Replacements in a minibinder against a Clostridium PTS fructose IIA component

The target is the PTS system fructose subfamily IIA component from Clostridium.

Target sequence: MRKILVATHGYYANGIKSSLEILTGIHDNITTINAYVSDDNVDEKLKEFFETISIEDEVVIFTDLYGGSVNQKVTGFSKDKNVFIVAGFNLSMVIETFLYTGNLTKDKINELIAANRNEMKLVEIKANDEDEKNDFFC

Starting binder: SEEEREERRRQIREIRAAVIPILQELLGGRPDPRSQEVRQELIRALIRNASGDIPGAQAHLERAQRLRQQ

A model of the two together, with the target as the first chain:
């Protein structure tokens, strides 16, 4: 079974889940940890998530900032476990990972990362609006 | 009216049902630039669909289908 965790500083994780649900209409199988927004103990929430994982599960964990405290905590809990950790994600990476139904491998995760990295780009605003070959406004 | 809102919800569900299986199929196939281009069009269809722009969503879905058949 695939299990997806989004763990972030603040309510960013809930925002990602909300956006995914709005776009796909699918409302299940994403766990969120919104770190530091209350007295809630992030370590206890991570412990609870990891206790649900079985050897048969495919696990992907999205963290907001590479090397940040949430990423470091997730990495620590993941030692000796079969999980993938993706830091610095964007929404399209989460969408495609969620919708992908094949077996998760390191190669596949890296493929998805490479493809979705290209969705972070500066939008070009042309003075004449001559963009017949540019379907951005479609 | 409630009838208009229900029809919009039906259209949104229909577009998701058309788009998501194609996107899942492409994600499971071999990577190549054509597949990535088609997947991006399908995600754009979902984006337009979520905003209630049904004609725009349909246009992106149709473009994705044309690109896929080339």
């Amino acid at each position: 079974m695939r299990k997806i965790l989004v763990a972030t500083h603040g309510y960013y994780a809930n925002g990602i889940k909300s956006s995914l649900e709005i776009l796909t209409g699918i409302h299940d199988n994403i766990t969120t940890i919104n770190a530091y927004v209350s007295d809630d103990n992030v370590d206890e929430k991570l412990k609870e998530f990891f206790e649900t994982i079985s050897i048969e599960d495919e696990v992907v964990i999205f963290t907001d900032l590479y090397g940040g405290s949430v990423n470091q905590k997730v990495t620590g809990f993941s030692k000796d476990k079969n999980v993938f950790i993706v830091a610095g994600f964007n929404l399209s990476m989460v969408i495609e990972t969620f919708l992908y139904t094949g077996n998760l491998t390191k190669d596949k995760i890296n493929e998805l990362i490479a493809a979705n990295r290209n969705e972070m780009k500066l939008v070009e605003i042309k003075a004449n609006d001559e963009d017949e070959k540019n379907d951005f406004f479609c | 009216s409630e009838e208009e809102r229900e029809e919009r919800r039906r259209q949104i569900r229909e577009i998701r049902a058309a788009v998501i299986p194609i996107l899942q199929e492409l994600l499971g196939g071999r990577p190549d630039p054509r597949s990535q281009e088609v997947r991006q069009e399908l995600i754009r269809a979902l984006i337009r669909n979520a905003s209630g722009d049904i004609p725009g969503a349909q246009a992106h879905l149709e473009r994705a289908q044309r690109l896929r058949q080339q």

All structures and binding changes described here are computed predictions, not measurements.

Mutant 1. The L27H and P31R mutant is predicted to leave the binder far less able to bind the target. In the starting design, Leu27 on helix 1 packs against target Glu96, Leu99 and Tyr100, with a backbone hydrogen bond to Lys108, while Pro31 in the following loop rests on target Glu111. The mutant has no reliable bound arrangement. Losing a hydrophobic anchor or a rigid loop residue could each be responsible.

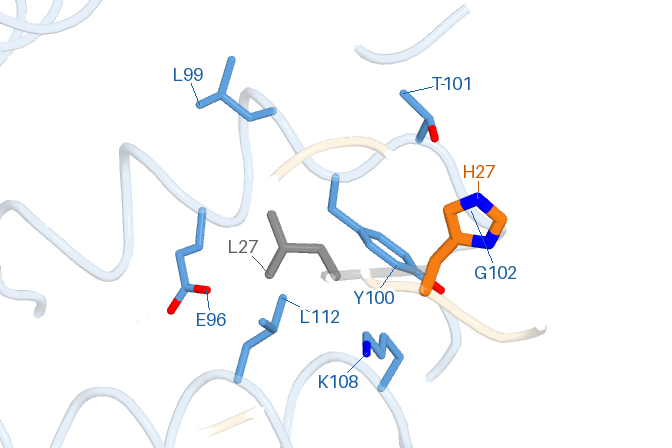
L27H near target Glu96, Leu99, Tyr100 and Lys108, with the old side chain gray, the new one orange and target residues blue. Each close-up shows one of several predicted models, with close polar atoms joined by dashes; the description keeps to bonds found in a majority of the models.

Mutant 2. Two replacements are made, L23V and A50V, and the computed outcome is a steep decline in binding. Binder position 23, on helix 1, still contacts target Leu99, and position 50, on helix 2, still contacts target Ile22 and Leu23. The unchanged partners do not explain the decline, though β-branched valine is less favorable in a helix than either original residue.

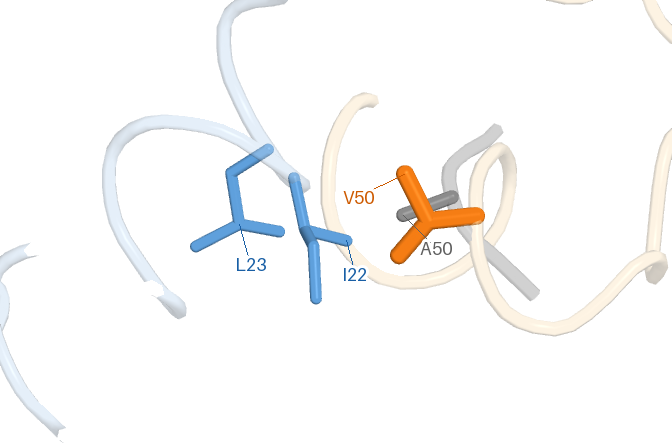
A50V beside target Ile22 and Leu23.

Mutant 3. R39E is expected to show much weaker binding than the best design so far, still the starting sequence. Arg39 on binder helix 2 forms a salt bridge with target Glu96, and with glutamate there the complex cannot be modelled with confidence. Reversing the charge presumably turns an attraction into a repulsion, which points to a need for positive charge here.

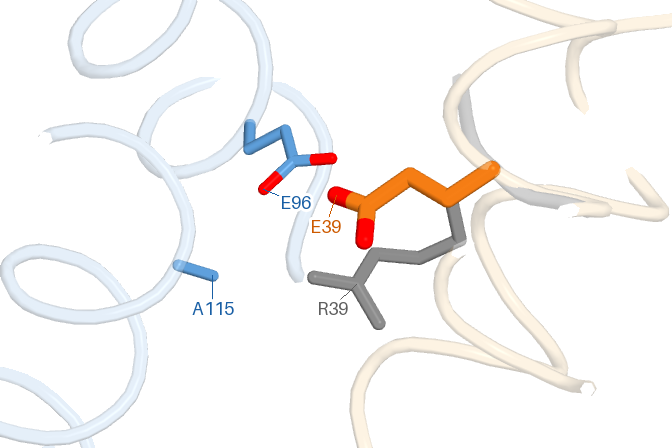
R39E laid onto the earlier design's pose, with target Glu96 and Ala115.

Mutant 4. Introduced together, R48I and A50M are a predicted setback for binding. Arg48 on binder helix 2 hydrogen-bonds to the backbone of target Phe137 and Cys138 and packs on Cys138, whereas Ile48 has no lasting contact. Met50 keeps alanine's partners, target Ile22 and Leu23, and binder Gln40 loses its hydrogen bond to target Glu119. The missing polar contacts may matter, but so may the added bulk at position 50.

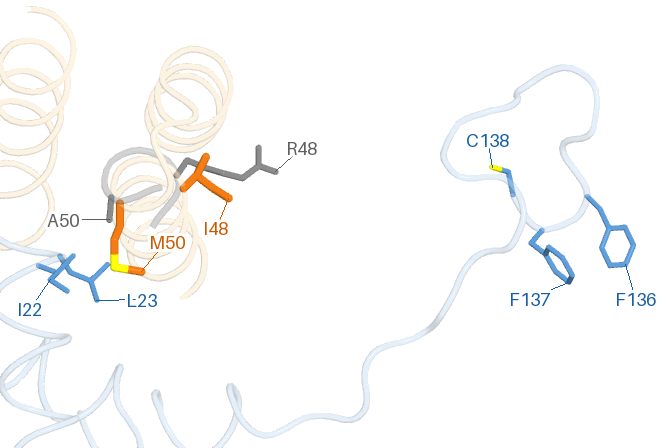
R48I and A50M with target Ile22, Leu23, Phe137 and Cys138.

Mutant 5. For L46V with A50V, modelled binding is much lower. On binder helix 2, Leu46 only grazes target Leu23, while Val46 packs against it, and Val50 stays on target Ile22 and Leu23. However, binder Ile47 loses target Leu23, and Arg48 loses its hydrogen bond to the target Cys138 backbone. Two new valines may shift how this end of the helix sits.

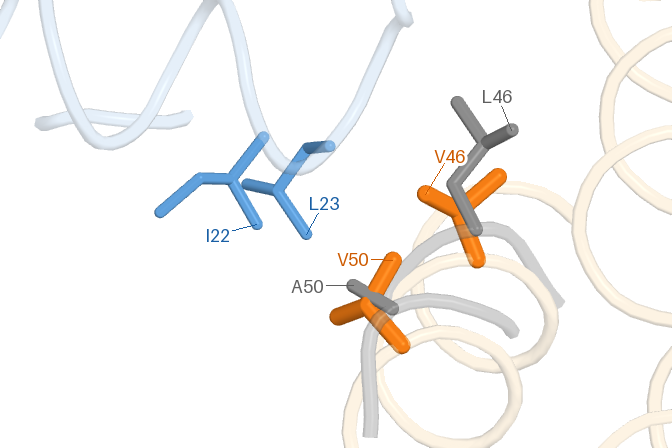
L46V and A50V next to target Ile22 and Leu23.

Mutant 6. I47V is predicted to leave the binder better able to bind the target. Both side chains at this helix 2 position pack on target Leu23, so the contacts do not account for the gain. Valine is also β-branched and hydrophobic but has one carbon fewer, and may simply fit more comfortably. I47V is carried forward in the new best design so far.

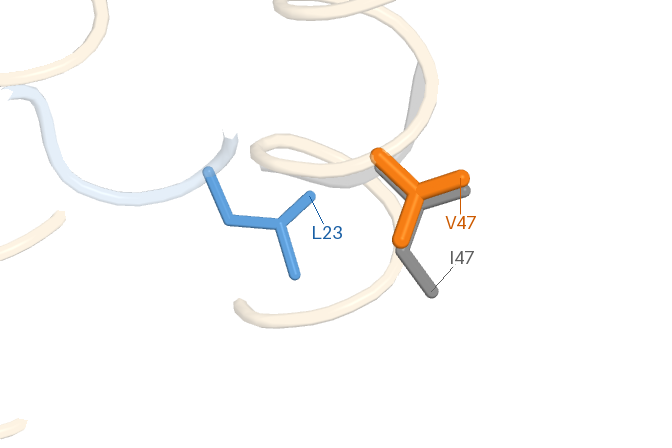
I47V against target Leu23.

Mutant 7. The replacements are L26V and Q36R, and the computed outcome is an improvement in binding. Position 26 on binder helix 1 makes no persistent target contact with either residue. On helix 2, Gln36 packs on target Ala115 and hydrogen-bonds to its backbone. Arg36 gives up that bond but keeps the packing, and adds packing and a salt bridge with target Glu111. Binder Arg39 now also pairs with Glu111, although it comes near the like-charged target Lys108. The new charge pairs are a plausible cause, but this mutant cannot separate the two replacements. Both are carried forward alongside I47V.

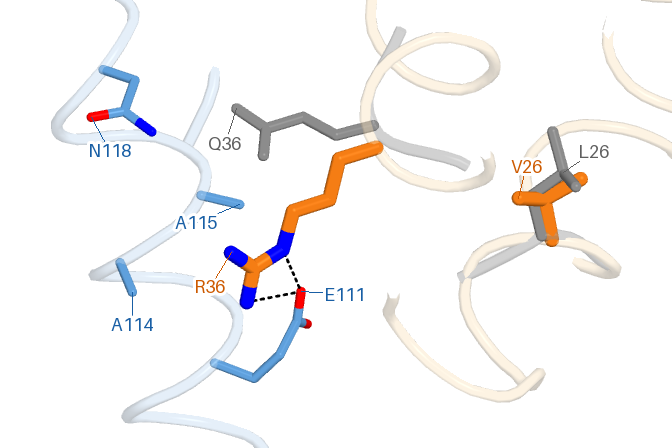
L26V and Q36R, with target Glu111, Ala114, Ala115 and Asn118.

Mutant 8. I22L with Q65R is expected to bind about as well as the best design so far. Neither binder position, on helices 1 and 3 respectively, holds a contact with the target before or after. Binder Arg48 regains packing and a backbone hydrogen bond with target Cys138, and Arg63 forms a salt bridge with target Asp135. These additions near the target's C-terminus bring no evident benefit, and the pair is not kept.

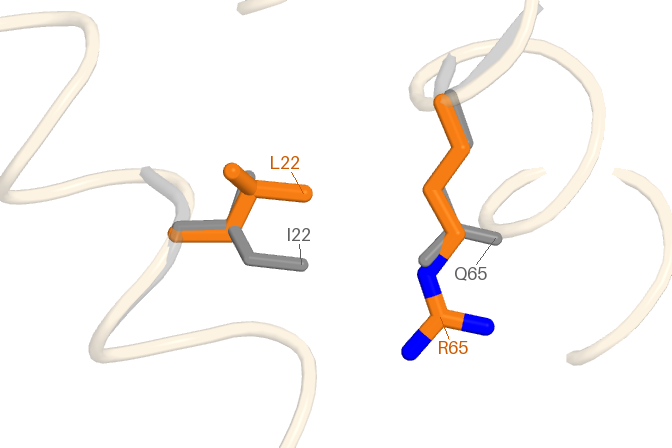
I22L and Q65R, with no target residue close enough to draw.

Mutant 9. Introduced into helix 2, S35E and A50S are a setback for predicted binding. Binder position 35 stays out of steady contact. Ala50 only brushes target Ile22 and Leu23 in the best design so far, and Ser50 packs on them, bringing a polar hydroxyl to a hydrophobic patch. That mismatch could be costly, as could a new negative charge next to binder Arg36.

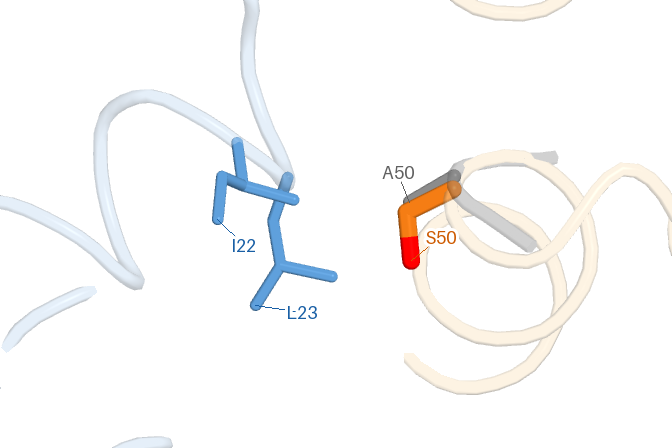
A50S beside target Ile22 and Leu23.

Mutant 10. For R16M with R36N, computed binding is far lower. Met16 on binder helix 1 retains arginine's packing on target Thr24 and Gly25, but cannot donate its hydrogen bond to the backbone of target Ile22. The short, neutral Asn36 scarcely reaches target Ala115 and loses Glu111 entirely. Binder Arg39 also loses its Glu111 salt bridge and moves away from target Lys108. Polar anchors disappear on both helices, and their individual costs are unresolved.

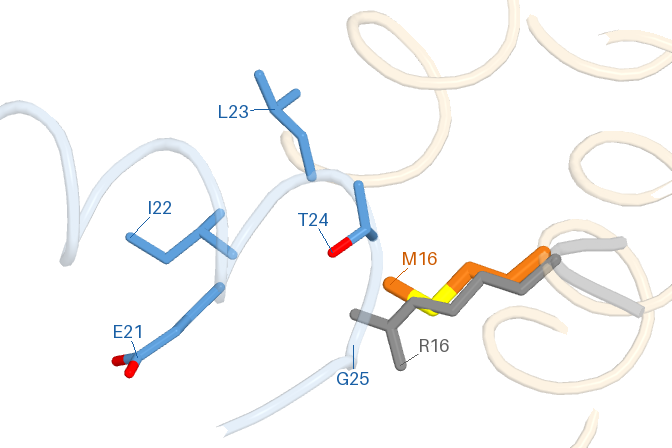
R16M with target residues Glu21 through Gly25.

Mutant 11. L46H is predicted to leave the binder much less able to bind the target. Leu46 makes only glancing contact with target Leu23, yet histidine here yields no dependable complex. A polar ring may suit this hydrophobic neighborhood poorly, or leucine may support the binder's own helical packing. A residue can evidently matter to the prediction while hardly touching the target.

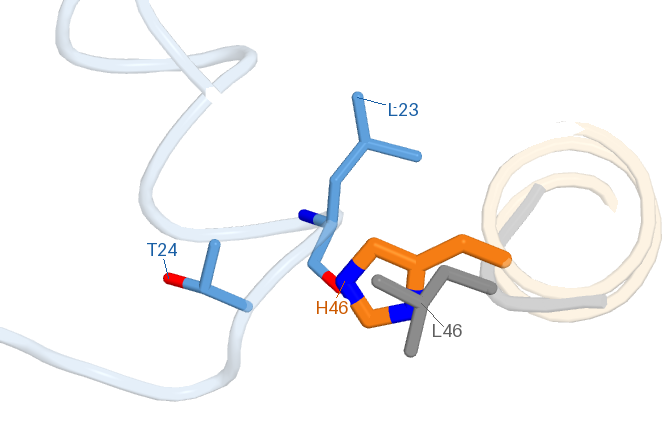
L46H near target Leu23 and Thr24.

Mutant 12. I22L is made alone, and the computed outcome is essentially no change in binding. Neither isomer at this binder helix 1 position stays in contact with the target. Binder Gln40 stops packing on target Glu119, at no apparent cost. The replacement is not retained.

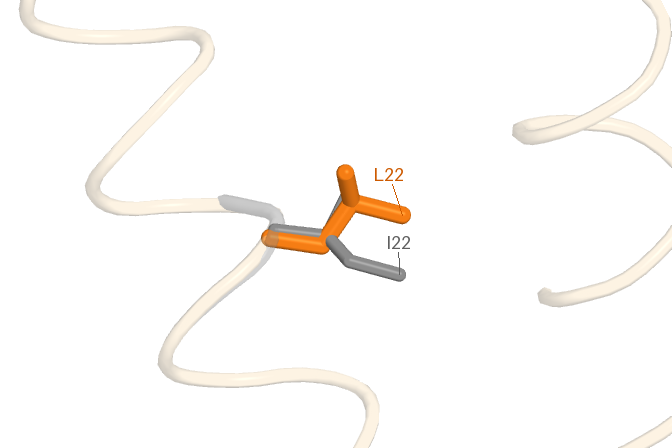
I22L, with no target residue near enough to be shown.

Mutant 13. A18E with I22L is expected to show binding on par with the best design so far. Both binder positions lie on helix 1, without stable target contacts in either version. The hydrogen bond from binder Arg48 to the target Cys138 backbone reappears, again without a benefit, and the best design so far stands.

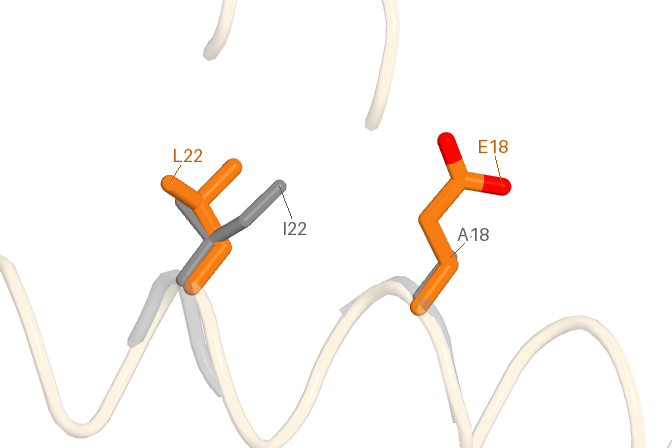
A18E and I22L, with no target residue within drawing range.

Mutant 14. Introduced by itself, A18E is a neutral change for predicted binding. Like alanine, Glu18 forms no regular contact with the target. Glutamate is well suited to a helix, and its charge is probably harmless here because it stays out of the interface. It is not carried forward.

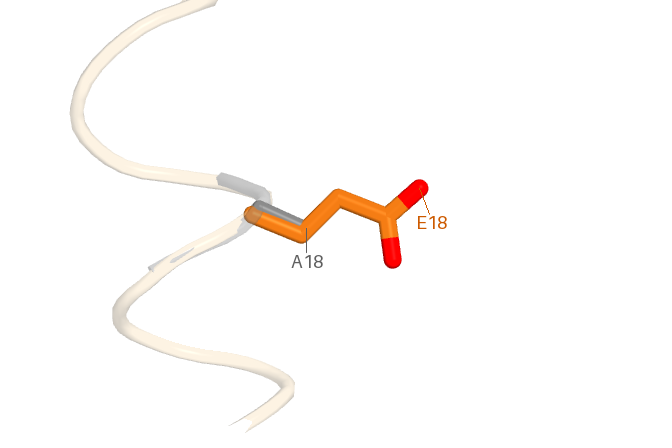
A18E, with no target residue close enough to draw.

Mutant 15. For Q65R, modelled binding is steady. Neither Gln65 nor Arg65 on binder helix 3 engages the target consistently. The salt bridge between binder Arg63 and target Asp135 forms as it does in mutant 8, suggesting again that this pair adds little. Gln65 stays.

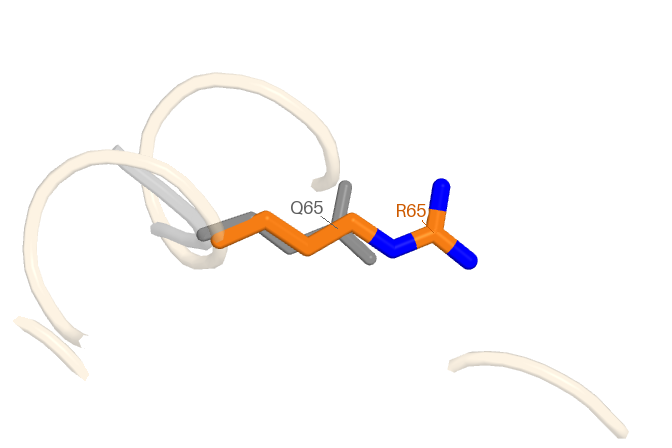
Q65R, with no target residue near enough to be shown.

Mutant 16. Q24R with L46F is predicted to leave the binder far less able to bind the target. Arg24 on binder helix 1 preserves glutamine's hydrogen bond to the target Leu99 backbone and its packing on Leu99 and Thr101. Phe46 reaches further than leucine, packing on target Leu23, Thr24 and Leu99. Meanwhile binder Ile20 loses target Thr24, and Arg36 loses both its packing and its salt bridge with target Glu111. The large ring may wedge the binder out of position, although a contribution from Arg24 cannot be excluded.

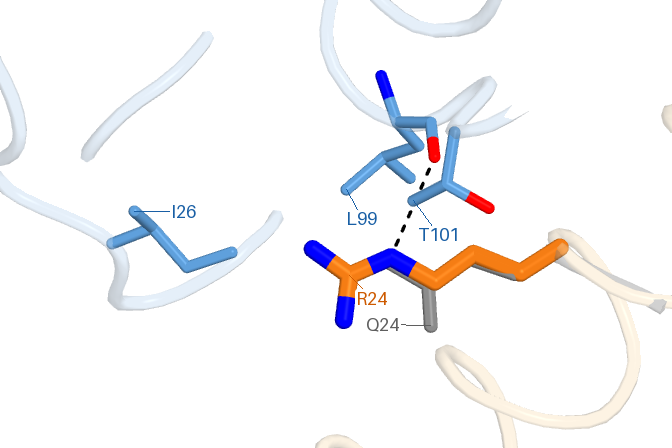
Q24R with target Ile26, Leu99 and Thr101.

Mutant 17. The binder receives R16E and L46I, and the computed outcome is a sharp decline in binding. No trustworthy bound structure emerges. Glutamate cannot supply the hydrogen bond that Arg16 gives to the target Ile22 backbone, and isoleucine changes the shape of the side chain bordering target Leu23. Either could be responsible, since both positions also feature in earlier mutants with large predicted losses.

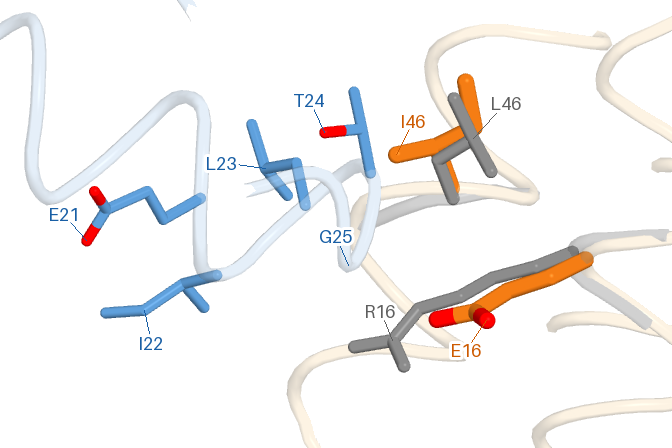
R16E and L46I laid onto the earlier design's pose, with target Glu21 through Gly25.

Mutant 18. G28S is expected to bind much like the best design so far. Gly28, at the end of binder helix 1, lightly touches target Tyr100, and serine extends that faint contact to Thr101 and Gly102. Binder Arg48 once more hydrogen-bonds to the target Cys138 backbone. There seems to be room for a small side chain at this edge but little to gain, and Gly28 stays.

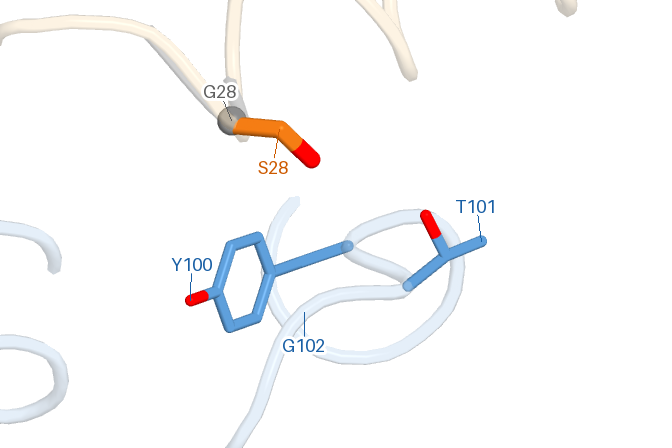
G28S near target Tyr100, Thr101 and Gly102.

Mutant 19. Introduced alone, R36A is a predicted setback for binding. Alanine loses the salt bridge with target Glu111 and the packing on Glu111 and Ala115. Binder Gln40 also stops packing on target Glu119. Binder Arg44 gains a salt bridge with target Asp135, and two like-charge approaches disappear, binder Arg44 to target Lys121 and binder Arg39 to target Lys108, but these do not compensate. This single replacement supports a real contribution from Arg36 in the model, and arginine is retained.

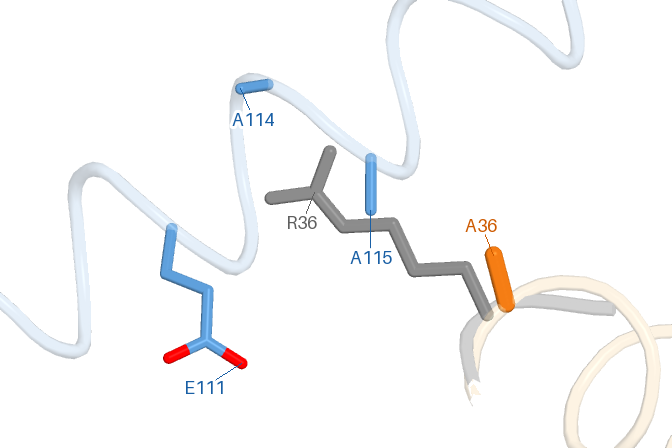
R36A with target Glu111, Ala114 and Ala115.

The best design overall is mutant 7, which carries L26V, Q36R and I47V. It has a confidently modelled interface and is predicted to bind far better than the starting design.

Final binder: SEEEREERRRQIREIRAAVIPILQEVLGGRPDPRSREVRQELIRALVRNASGDIPGAQAHLERAQRLRQQ

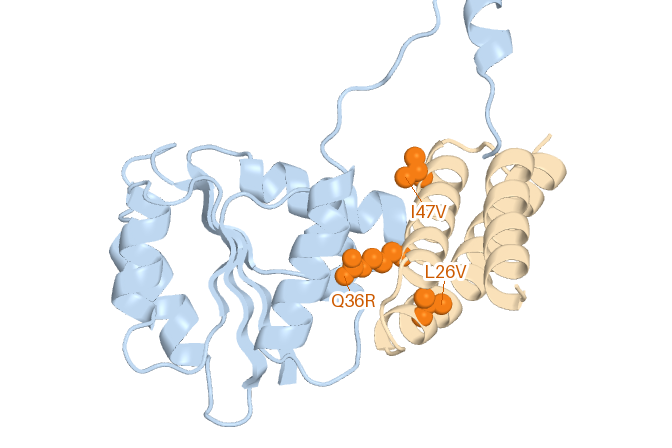
The whole final complex, with the target pale blue, the binder pale orange and the side chains that differ from the start as orange spheres.

The predictions favor a binder that covers the target's hydrophobic patches with moderately sized aliphatic side chains. Binder Leu23 and Leu27 meet target Leu99, with Leu27 also reaching Tyr100. Binder Ile43 lies on target Ile95 and Glu96, Ile20 on target Thr24, and Val47 on target Leu23, where valine is preferred to isoleucine. Leucine at binder position 46 and alanine at 50 are best left alone. Every mutant altering either has lower predicted binding, although only L46H is tested singly.

Around this packing, the predictions favor long, positive side chains at binder positions 36 and 39, facing target Glu111 and Glu96. They also appear to favor hydrogen-bond donors for the target backbone, with binder Arg16 reaching target Ile22 and Gln24 reaching target Leu99. Binder Gln40 adds a hydrogen bond to target Glu119.

The changes to avoid are a negative charge at binder position 39, a short side chain at 36, a polar ring at 46, and probably extra bulk there or the loss of Arg16. The tested replacements at binder positions 18, 22, 28 and 65, and added contacts with the target's C-terminal tail, make little difference to predicted binding.